# Mutating a nanobody against a DUF4268 domain

The target was a DUF4268 domain-containing protein from Verrucomicrobiota, and the sequence used may represent just one domain of it. The site lay along its N-terminal strand and the loop that follows.

Target sequence: MKKVFPLVSERHKPARLVEQIKGEVKKYLKRERNKSLPDDHDYWGFNCRLGQESGSAKVCHEKEIGKSLDHALAEGWKAIYLEILVEPRKRRSK

Starting nanobody (VHH): QVQLVESGGGLVQAGDSLRLSCAASGRTSSYGTMGWFRQALGKEREFVAVILIRLGLAYYTDSVKGRFTISRDNAKNTVYLQMNSLKPEDTAVYYCARGNSDTVSFDNPDDEYNYWGQGTQVTVSS

A model of the two together, with the target as the first chain:
């Protein structure tokens, strides 16, 4: 997923839009985690980046996306770029 | 319930300009996304340019930045793609797309763009 979400809307306040983005991310991660895995892989991992635009986006963990969206709201960002790249991963044997 | 009609395609030479138009009809809102994807022969459909109808913010794929300009006329429910300094690599069928969300998707258009035109051919000869 590579998307820009505006935080400006005639229909919704920015805080409402942030909550909608959180819901969309949660559904996306759940959908991708439930997809069939390639052979020799144990789970779906995610490489996430978030920022005001794609060129300035920073790595973040998928569990921290919600906090980062709250920060964007508090800082008055006009839009959020969110990148979530899905990759198959293996659990390490111990 | 939204119909998209593209126009302005054609055969041109490298370095020429073309202007594509996409008129939306039917039940449309004052917000959402509208823009252009293209598909060259034997390749996947790729993002070209999109504009947020309400905000007027535009987004471009890297290969067209500085050459292509997307614009809107909200009174006519029409978007335009001005294509300058055309290259043979720009040869493709250009599809107009419209989504009902202000979200811009660069890599999964079927999730965000609900309405598509039939396409217009742009051919750039060297």
């Amino acid at each position: 997923m590579k998307k820009v979400f505006p935080l400006v809307s005639e229909r919704h306040k920015p805080a409402r839009l942030v909550e909608q983005i959180k819901g969309e991310v949660k559904k996306y991660l759940k959908r991708e985690r439930n997809k069939s895995l390639p052979d020799d892989h144990d789970y779906w991992g995610f490489n996430c980046r978030l920022g005001q635009e794609s060129g300035s986006a920073k790595v973040c963990h998928e569990k921290e996306i919600g906090k980062s969206l709250d920060h964007a709201l508090a800082e008055g960002w006009k839009a959020i770029y969110l990148e979530i790249l899905v990759e198959p991963r293996k659990r390490r044997s111990k | 319930q939204v119909q998209l009609v593209e126009s302005g395609g054609g055969l041109v030479q490298a370095g020429d300009s073309l202007r594509l138009s996409c008129a939306a009809s039917g039940r449309t809102s004052s917000y959402g996304t509208m823009g252009w994807f293209r598909q060259a022969l034997g390749k996947e459909r790729e993002f070209v340019a999109v504009i947020l109808i309400r905000l007027g913010l535009a987004y471009y794929t890297d290969s067209v930045k500085g050459r292509f300009t997307i614009s809107r006329d909200n009174a006519k429910n029409t978007v335009y793609l001005q294509m300058n300094s055309l290259k043979p690599e720009d040869t493709a069928v250009y599809y107009c797309a419209r989504g009902n969300s202000d979200t811009v998707s660069f890599d999964n258009p079927d999730d965000e763009y609900n309405y598509w035109g039939q396409g217009t051919q742009v051919t750039v000869s060297s």

All structures and effects on binding described here came from prediction, not from laboratory measurement. Residues were numbered sequentially along each chain, without an antibody numbering scheme.

In the starting model, CDR3 ran alongside the target's strand, with binder V104 and F106 hydrogen-bonded backbone to backbone with target V4 and K2. CDR2 touched target V4, P6, V8 and E10, and CDR1 reached target R11. Each variant was built from, and compared with, the best design so far, called the current lead.

## S30R + L55I + D107Y

Owing to S30R + L55I + D107Y, the predicted complex weakened. Binder S30 in CDR1 had grazed target E10, and L55 in CDR2 had rested on target V8. In CDR3, D107 had lain against target M1 and K2, hydrogen-bonding to the K2 backbone. The variant could not be placed reliably, so its contacts were unknown. Removing an acid near the target's positively charged N-terminus may have contributed. The starting design remained the lead.

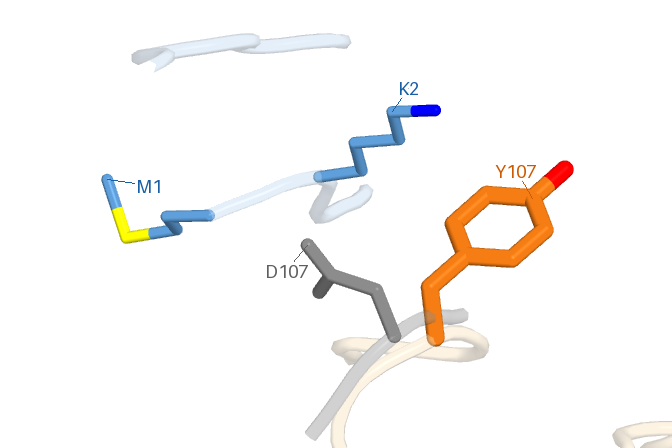
Binder D107Y near target M1 and K2, laid onto the earlier design's pose, with the old side chain in gray, the new one in orange and target residues in blue. Here and below, any dashes link polar atoms that lie close in one sampled model; the text follows the consensus of the predictions, so the two can differ.

## L52Y + L55Y + D107K

The binder with L52Y + L55Y + D107K was predicted to underperform the current lead by a wide margin. Two CDR2 leucines that had touched target P6 and V8 became larger aromatics, and the charge beside target K2 was reversed. No dependable pose emerged. Crowding and charge repulsion were both plausible but could not be separated, and the mutations were dropped.

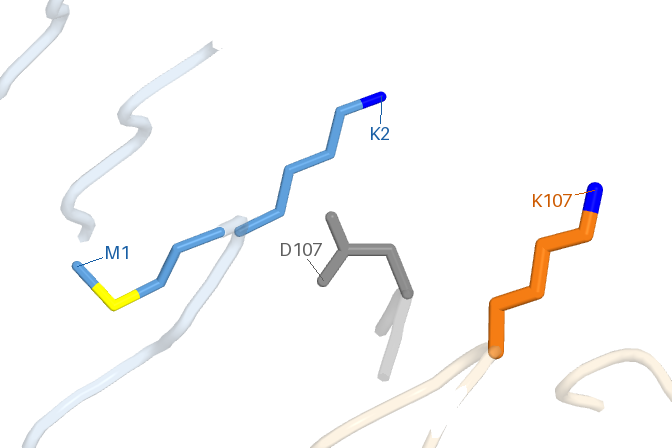
Binder D107K beside target M1 and K2, superimposed on the earlier design's pose.

## Y59L + T103A + V104I

Y59L + T103A + V104I was roughly affinity-neutral in the prediction. In CDR2, L59 touched target V4 as the tyrosine had. In CDR3, the shorter A103 kept target F5 but lost K3, while I104 preserved the backbone hydrogen bond to target V4. Binder E112 also no longer sat near the like-charged target E24. Small gains and losses may have cancelled, and the lead was unchanged.

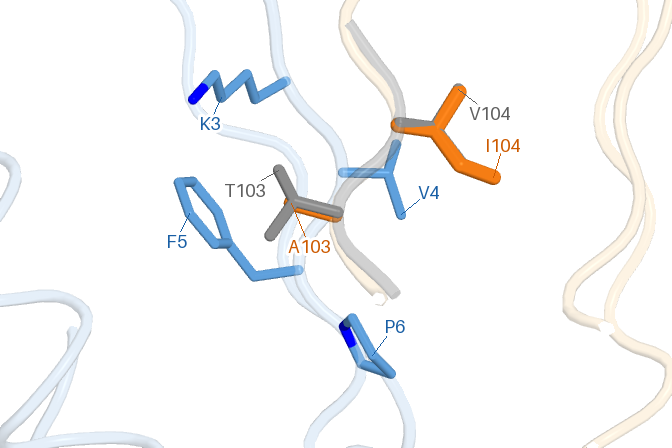
Binder T103A and V104I with target K3, V4, F5 and P6.

## T103I + V104I + D111G

With T103I + V104I + D111G, the binder was expected to bind about as strongly as the current lead. Binder I103 covered target K3 and F5, as threonine had, and I104 added packing against target V4 to its backbone bond. CDR3 position 111 made no lasting contact as either residue. Binder D110 gained salt bridges to target K3 and R31, while binder D102 left target P6. These shifts brought no net benefit, and the set was not kept.

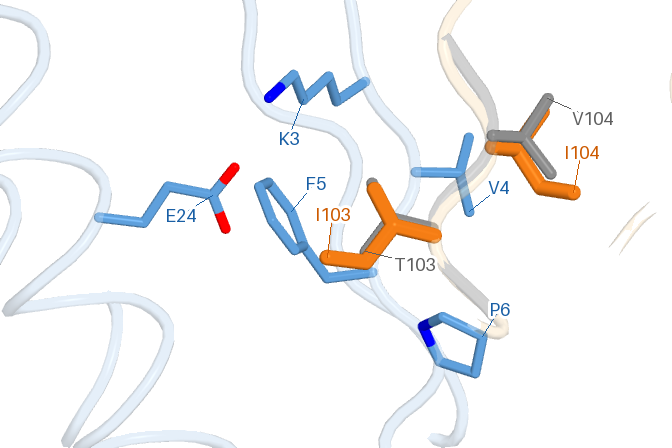
Binder T103I and V104I, shown with target K3, V4, F5, P6 and E24.

## Y31E + L52F + S105Y

Owing to Y31E + L52F + S105Y, the modelled complex became weaker. Binder Y31 in CDR1 had hydrogen-bonded to target R11, L52 had lain on target P6, and S105 in CDR3 had touched target K3. The variant's placement was uncertain. The new rings at 52 and 105 may have been too bulky, though no single mutation could be blamed. The starting design stayed ahead.

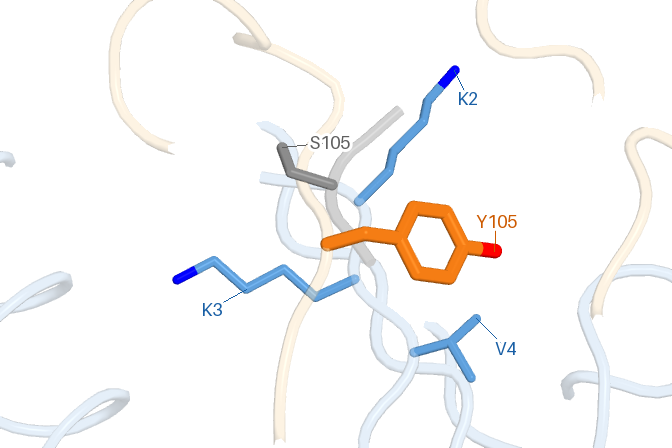
Binder S105Y alongside target K2, K3 and V4.

## L52I

The binder with L52I was predicted to outbind the current lead by a large margin. Leucine had sat against target P6, whereas isoleucine only brushed it, so direct contacts did not explain the gain. Isoleucine branches next to the backbone and favors extended conformations, and it may have supported a better CDR2 shape. L52I became the lead.

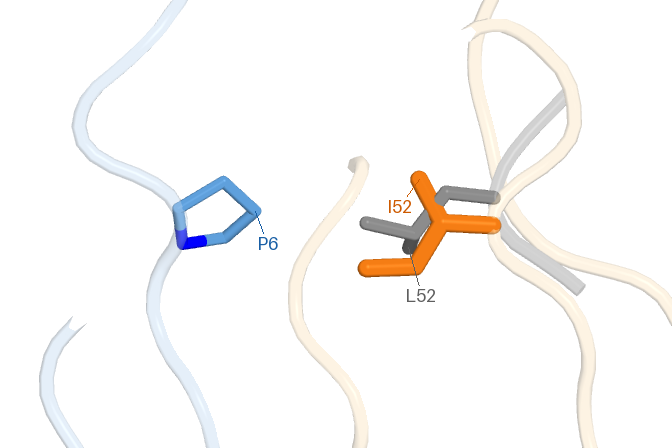
Binder L52I next to target P6.

## Y31A + L55S + F106K

Y31A + L55S + F106K was computed to reduce affinity. In the current lead, binder Y31 had hydrogen-bonded to target E10 and L55 had touched target P6; neither smaller replacement held a contact. Binder F106 had nestled against target K2, K3, V4 and Y81. Lysine kept the backbone bond and the Y81 contact and added a hydrogen bond to target S54, but lost the other packing.

Binder R54 also traded its hydrogen bond to the target V8 backbone for a salt bridge with target E10. The new polar contacts apparently did not repay the losses, and the variant was set aside.

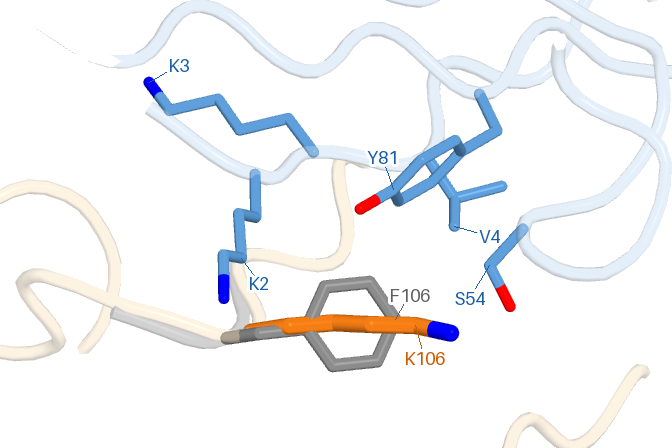
Binder F106K among target K2, K3, V4, S54 and Y81.

## I52V + L55F + V104T

With I52V + L55F + V104T, the binder was expected to bind far less strongly. The mutations shortened one CDR2 side chain near target P6, enlarged another, and put a hydroxyl on the CDR3 residue paired with target V4. Any of these could have disturbed this largely nonpolar patch, but the pose was too uncertain to tell. The lead stood.

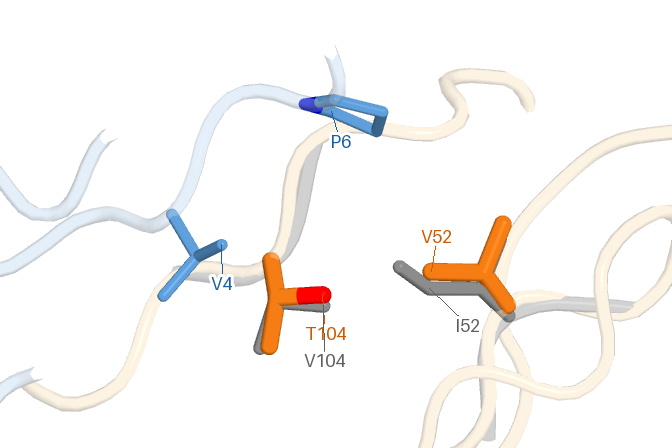
Binder V104T and I52V near target V4 and P6.

## T103I

Owing to T103I, the predicted complex strengthened. Binder position 103 touched target K3 and F5 both before and after, and binder D111 gained a salt bridge to K3. Isoleucine keeps threonine's branching but replaces its hydroxyl with hydrocarbon, which probably suited the phenylalanine ring and the lysine's aliphatic stem. The mutation had shown no net gain alongside V104I + D111G on the starting design, so its benefit seemed to depend on context. It joined L52I in the lead.

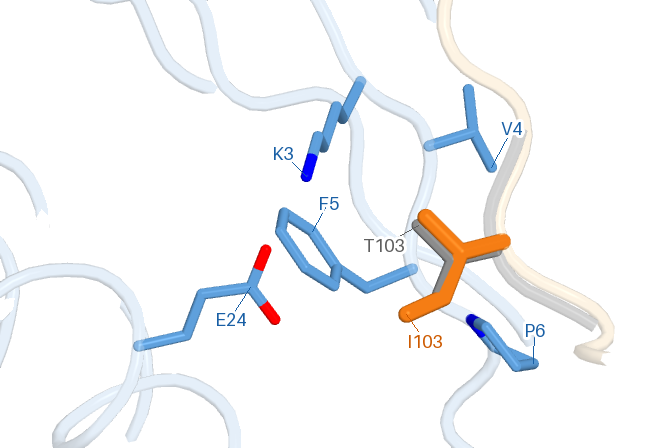
Binder T103I with target K3, V4, F5, P6 and E24.

## D107Q

The binder with D107Q underperformed the current lead in the prediction. Aspartate had packed against target M1 and K2 and hydrogen-bonded to the backbone of both. Glutamine retained only the M1 hydrogen bond and the K2 packing. A short acid probably suited this positive end of the target better, consistent with the earlier variants carrying tyrosine or lysine here. D107 was retained.

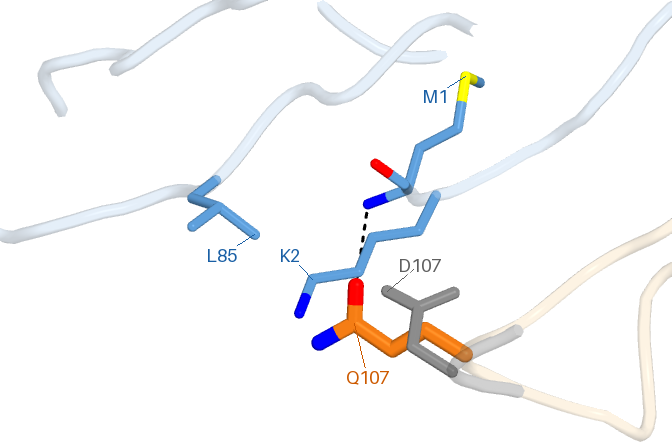
Binder D107Q with target M1, K2 and L85.

## F106W

F106W was predicted to be a strongly affinity-reducing change. Tryptophan kept the backbone bond to target K2 and touched the same target residues, K2, K3, V4 and Y81. Binder D111 lost its salt bridge to target K3, but that hardly explained so large a drop. The bigger ring may have fitted poorly and shifted CDR3. Phenylalanine stayed.

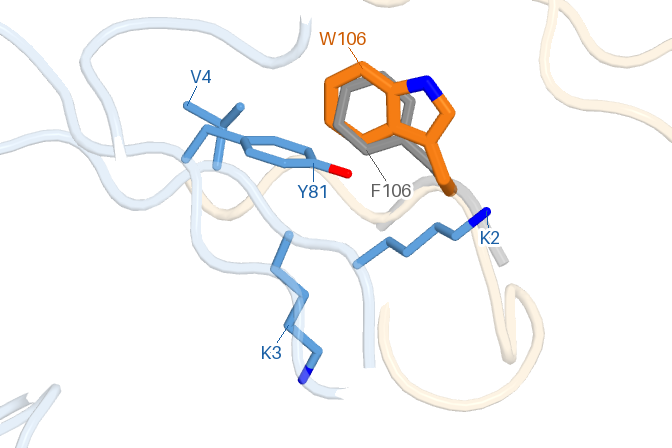
Binder F106W against target K2, K3, V4 and Y81.

## D111E

With D111E, the binder was expected to bind about as strongly as before. The longer acid preserved the salt bridge to target K3. Binder V104 gained packing on target V4, while binder E112 stopped packing against K3. The flexible lysine could apparently reach either acid at 111, and the mutation was not adopted.

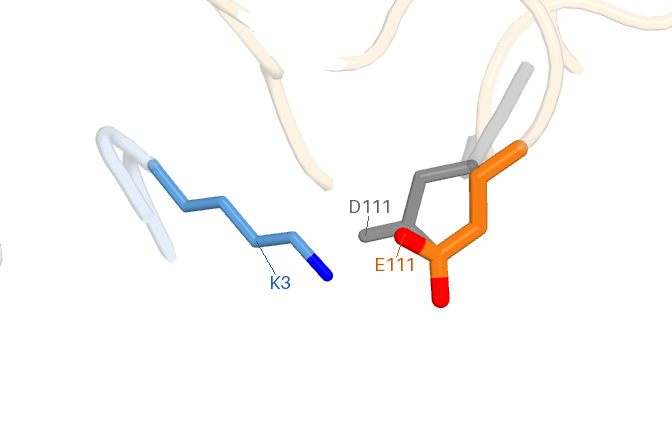
Binder D111E beside target K3.

## V104F

Owing to V104F, the modelled complex weakened sharply. Binder V104 had paired its backbone with target V4, and the phenylalanine variant had no trustworthy pose. Since isoleucine had preserved that pairing, the ring was probably too large or the wrong shape for a position so close to the strand. The lead kept valine.

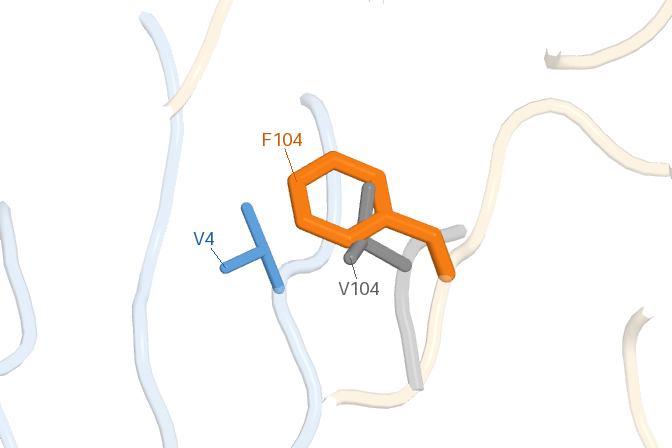
Binder V104F opposite target V4.

## Y31S + N100K + S105D

The binder with Y31S + N100K + S105D was predicted to outbind the current lead. Neither position 31 nor CDR3 position 100 held a steady target contact before or after. Binder D105 touched target K3 as serine had, placing an acid near that lysine, although no salt bridge appeared.

Elsewhere, binder Y59 gained packing against target E53, and framework K65 formed a salt bridge with E53 and a hydrogen bond to target S54. Binder D107 lost its M1 contact and its hydrogen bonds to the target backbone. The nanobody may have settled into a slightly different position, but no one mutation could be credited. All three entered the lead.

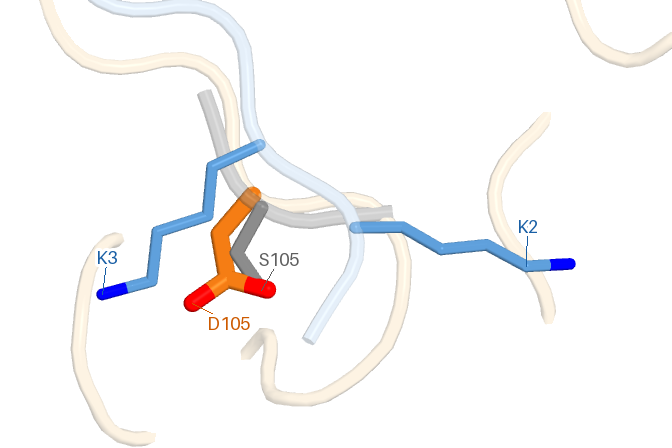
Binder S105D near target K2 and K3.

## Y59K

Y59K was computed to reduce affinity severely. Binder Y59 had spanned target V4 and E53, and with lysine no reliable pose was found, despite the nearby acid. Leucine had been tolerated here in an earlier combination, which suggested that nonpolar cover for V4 mattered more than an opposite charge for E53. Tyrosine was kept.

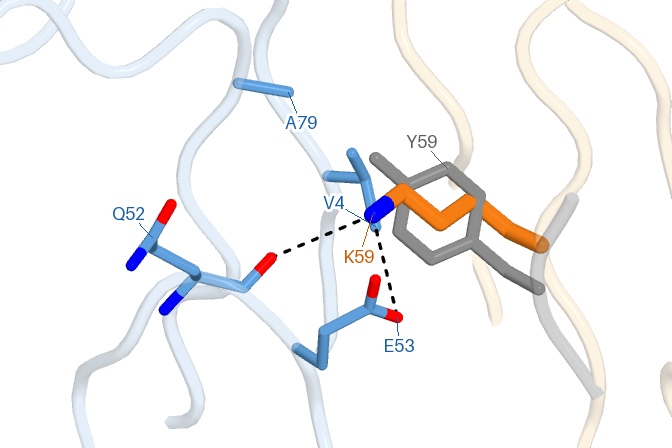
Binder Y59K with target V4, Q52, E53 and A79.

## R54G + Y59L + D102Q

With R54G + Y59L + D102Q, the binder was expected to bind much less strongly. Binder R54 in CDR2 had hydrogen-bonded to the target V8 backbone and lain against target E10; glycine did neither. Binder L59 kept target V4 but not E53, and Q102 in CDR3 touched target P6 as aspartate had.

Binder K65 lost its bond to target S54 and binder V104 its packing on V4, although D107 regained a bond to the target K2 backbone. Losing the arginine was a plausible cause, but this variant did not isolate it. The lead was unchanged.

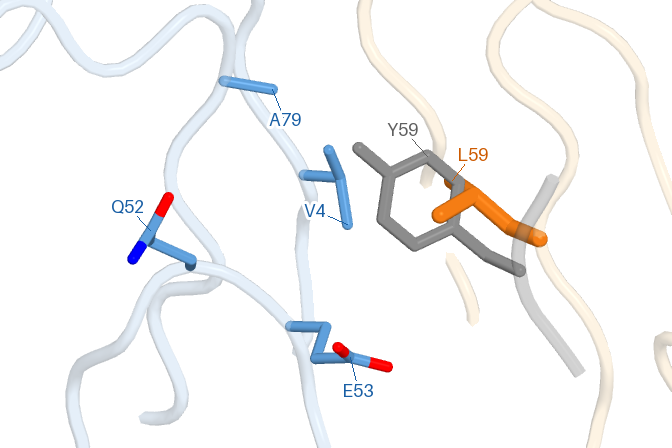
Binder Y59L near target V4, Q52, E53 and A79.

## I52L + D102E + V104I

Owing to I52L + D102E + V104I, the predicted complex lost strength. Binder I52 had grazed target V4, while leucine made no steady contact. Binder E102 still touched target P6, I104 kept both its backbone bond and packing with V4, and D107 recovered a bond to the target K2 backbone. These small differences explained little, but reversing the earlier L52I gain was the likeliest cause. The set was discarded.

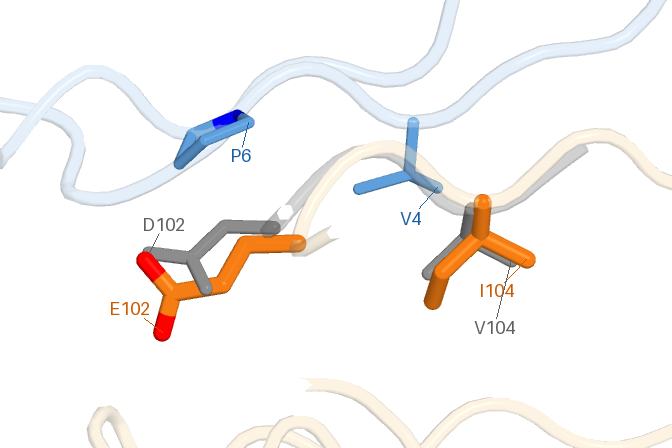
Binder V104I and D102E with target V4 and P6.

## R54I

The binder with R54I was predicted to fall far short of the current lead. Isoleucine packed against target V8 and S9, but lacked arginine's hydrogen bond to the V8 backbone and its contact with target E10. Binder S30 gained a hydrogen bond to E10 and L55 reached target K78, while binder Y59 and K65 lost their hold on target E53 and S54. Together with the glycine variant, this suggested that arginine's long, hydrogen-bonding side chain helped position the whole nanobody. R54 stayed.

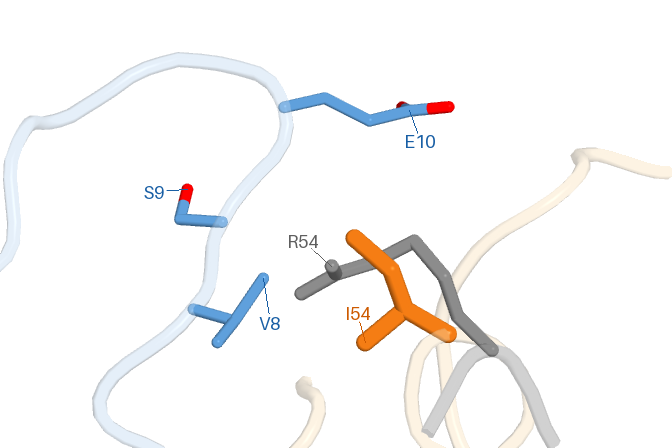
Binder R54I beside target V8, S9 and E10.

## The final design

The best design overall carried Y31S + L52I + N100K + T103I + S105D. It was predicted to bind far better than the starting nanobody, and its interface was modelled with confidence.

Final sequence: QVQLVESGGGLVQAGDSLRLSCAASGRTSSSGTMGWFRQALGKEREFVAVIIIRLGLAYYTDSVKGRFTISRDNAKNTVYLQMNSLKPEDTAVYYCARGKSDIVDFDNPDDEYNYWGQGTQVTVSS

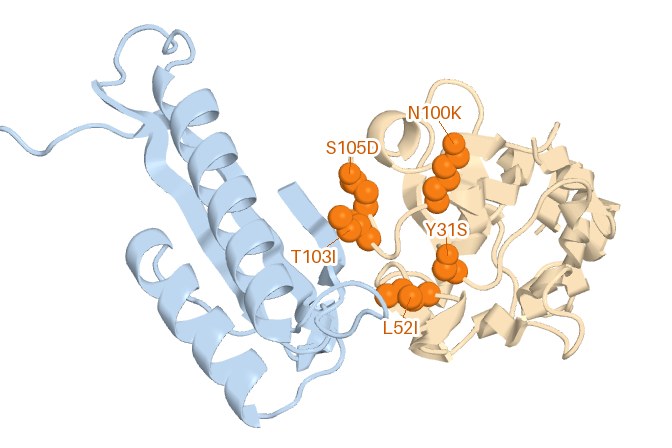
The whole final complex, with the target in pale blue, the binder in pale orange and side chains that differ from the start as orange spheres.

## What this target wants from a binder

The predictions favored a CDR3 paired with the target's N-terminal strand through the backbones of binder 104 and 106. The preferred side chains were isoleucine at 103 over target K3 and F5, a compact branched hydrophobe at 104 against target V4, and phenylalanine at 106 against target K2 to V4 and Y81. Aspartate suited binder 107 beside target K2, while aspartate at 105 was supported only as part of a combination.

In CDR2, the models favored isoleucine at 52, despite its slight contact, and arginine at 54 to reach the target V8 backbone and E10. Tyrosine at 59 covered target V4 and E53, with framework K65 engaging target E53 and S54. Leucine at 55 was never bettered, though it was only mutated alongside other positions.

The clearest things to avoid, according to the predictions, were larger rings at binder 104 or 106, lysine at 59, and giving up R54 or the acid at 107.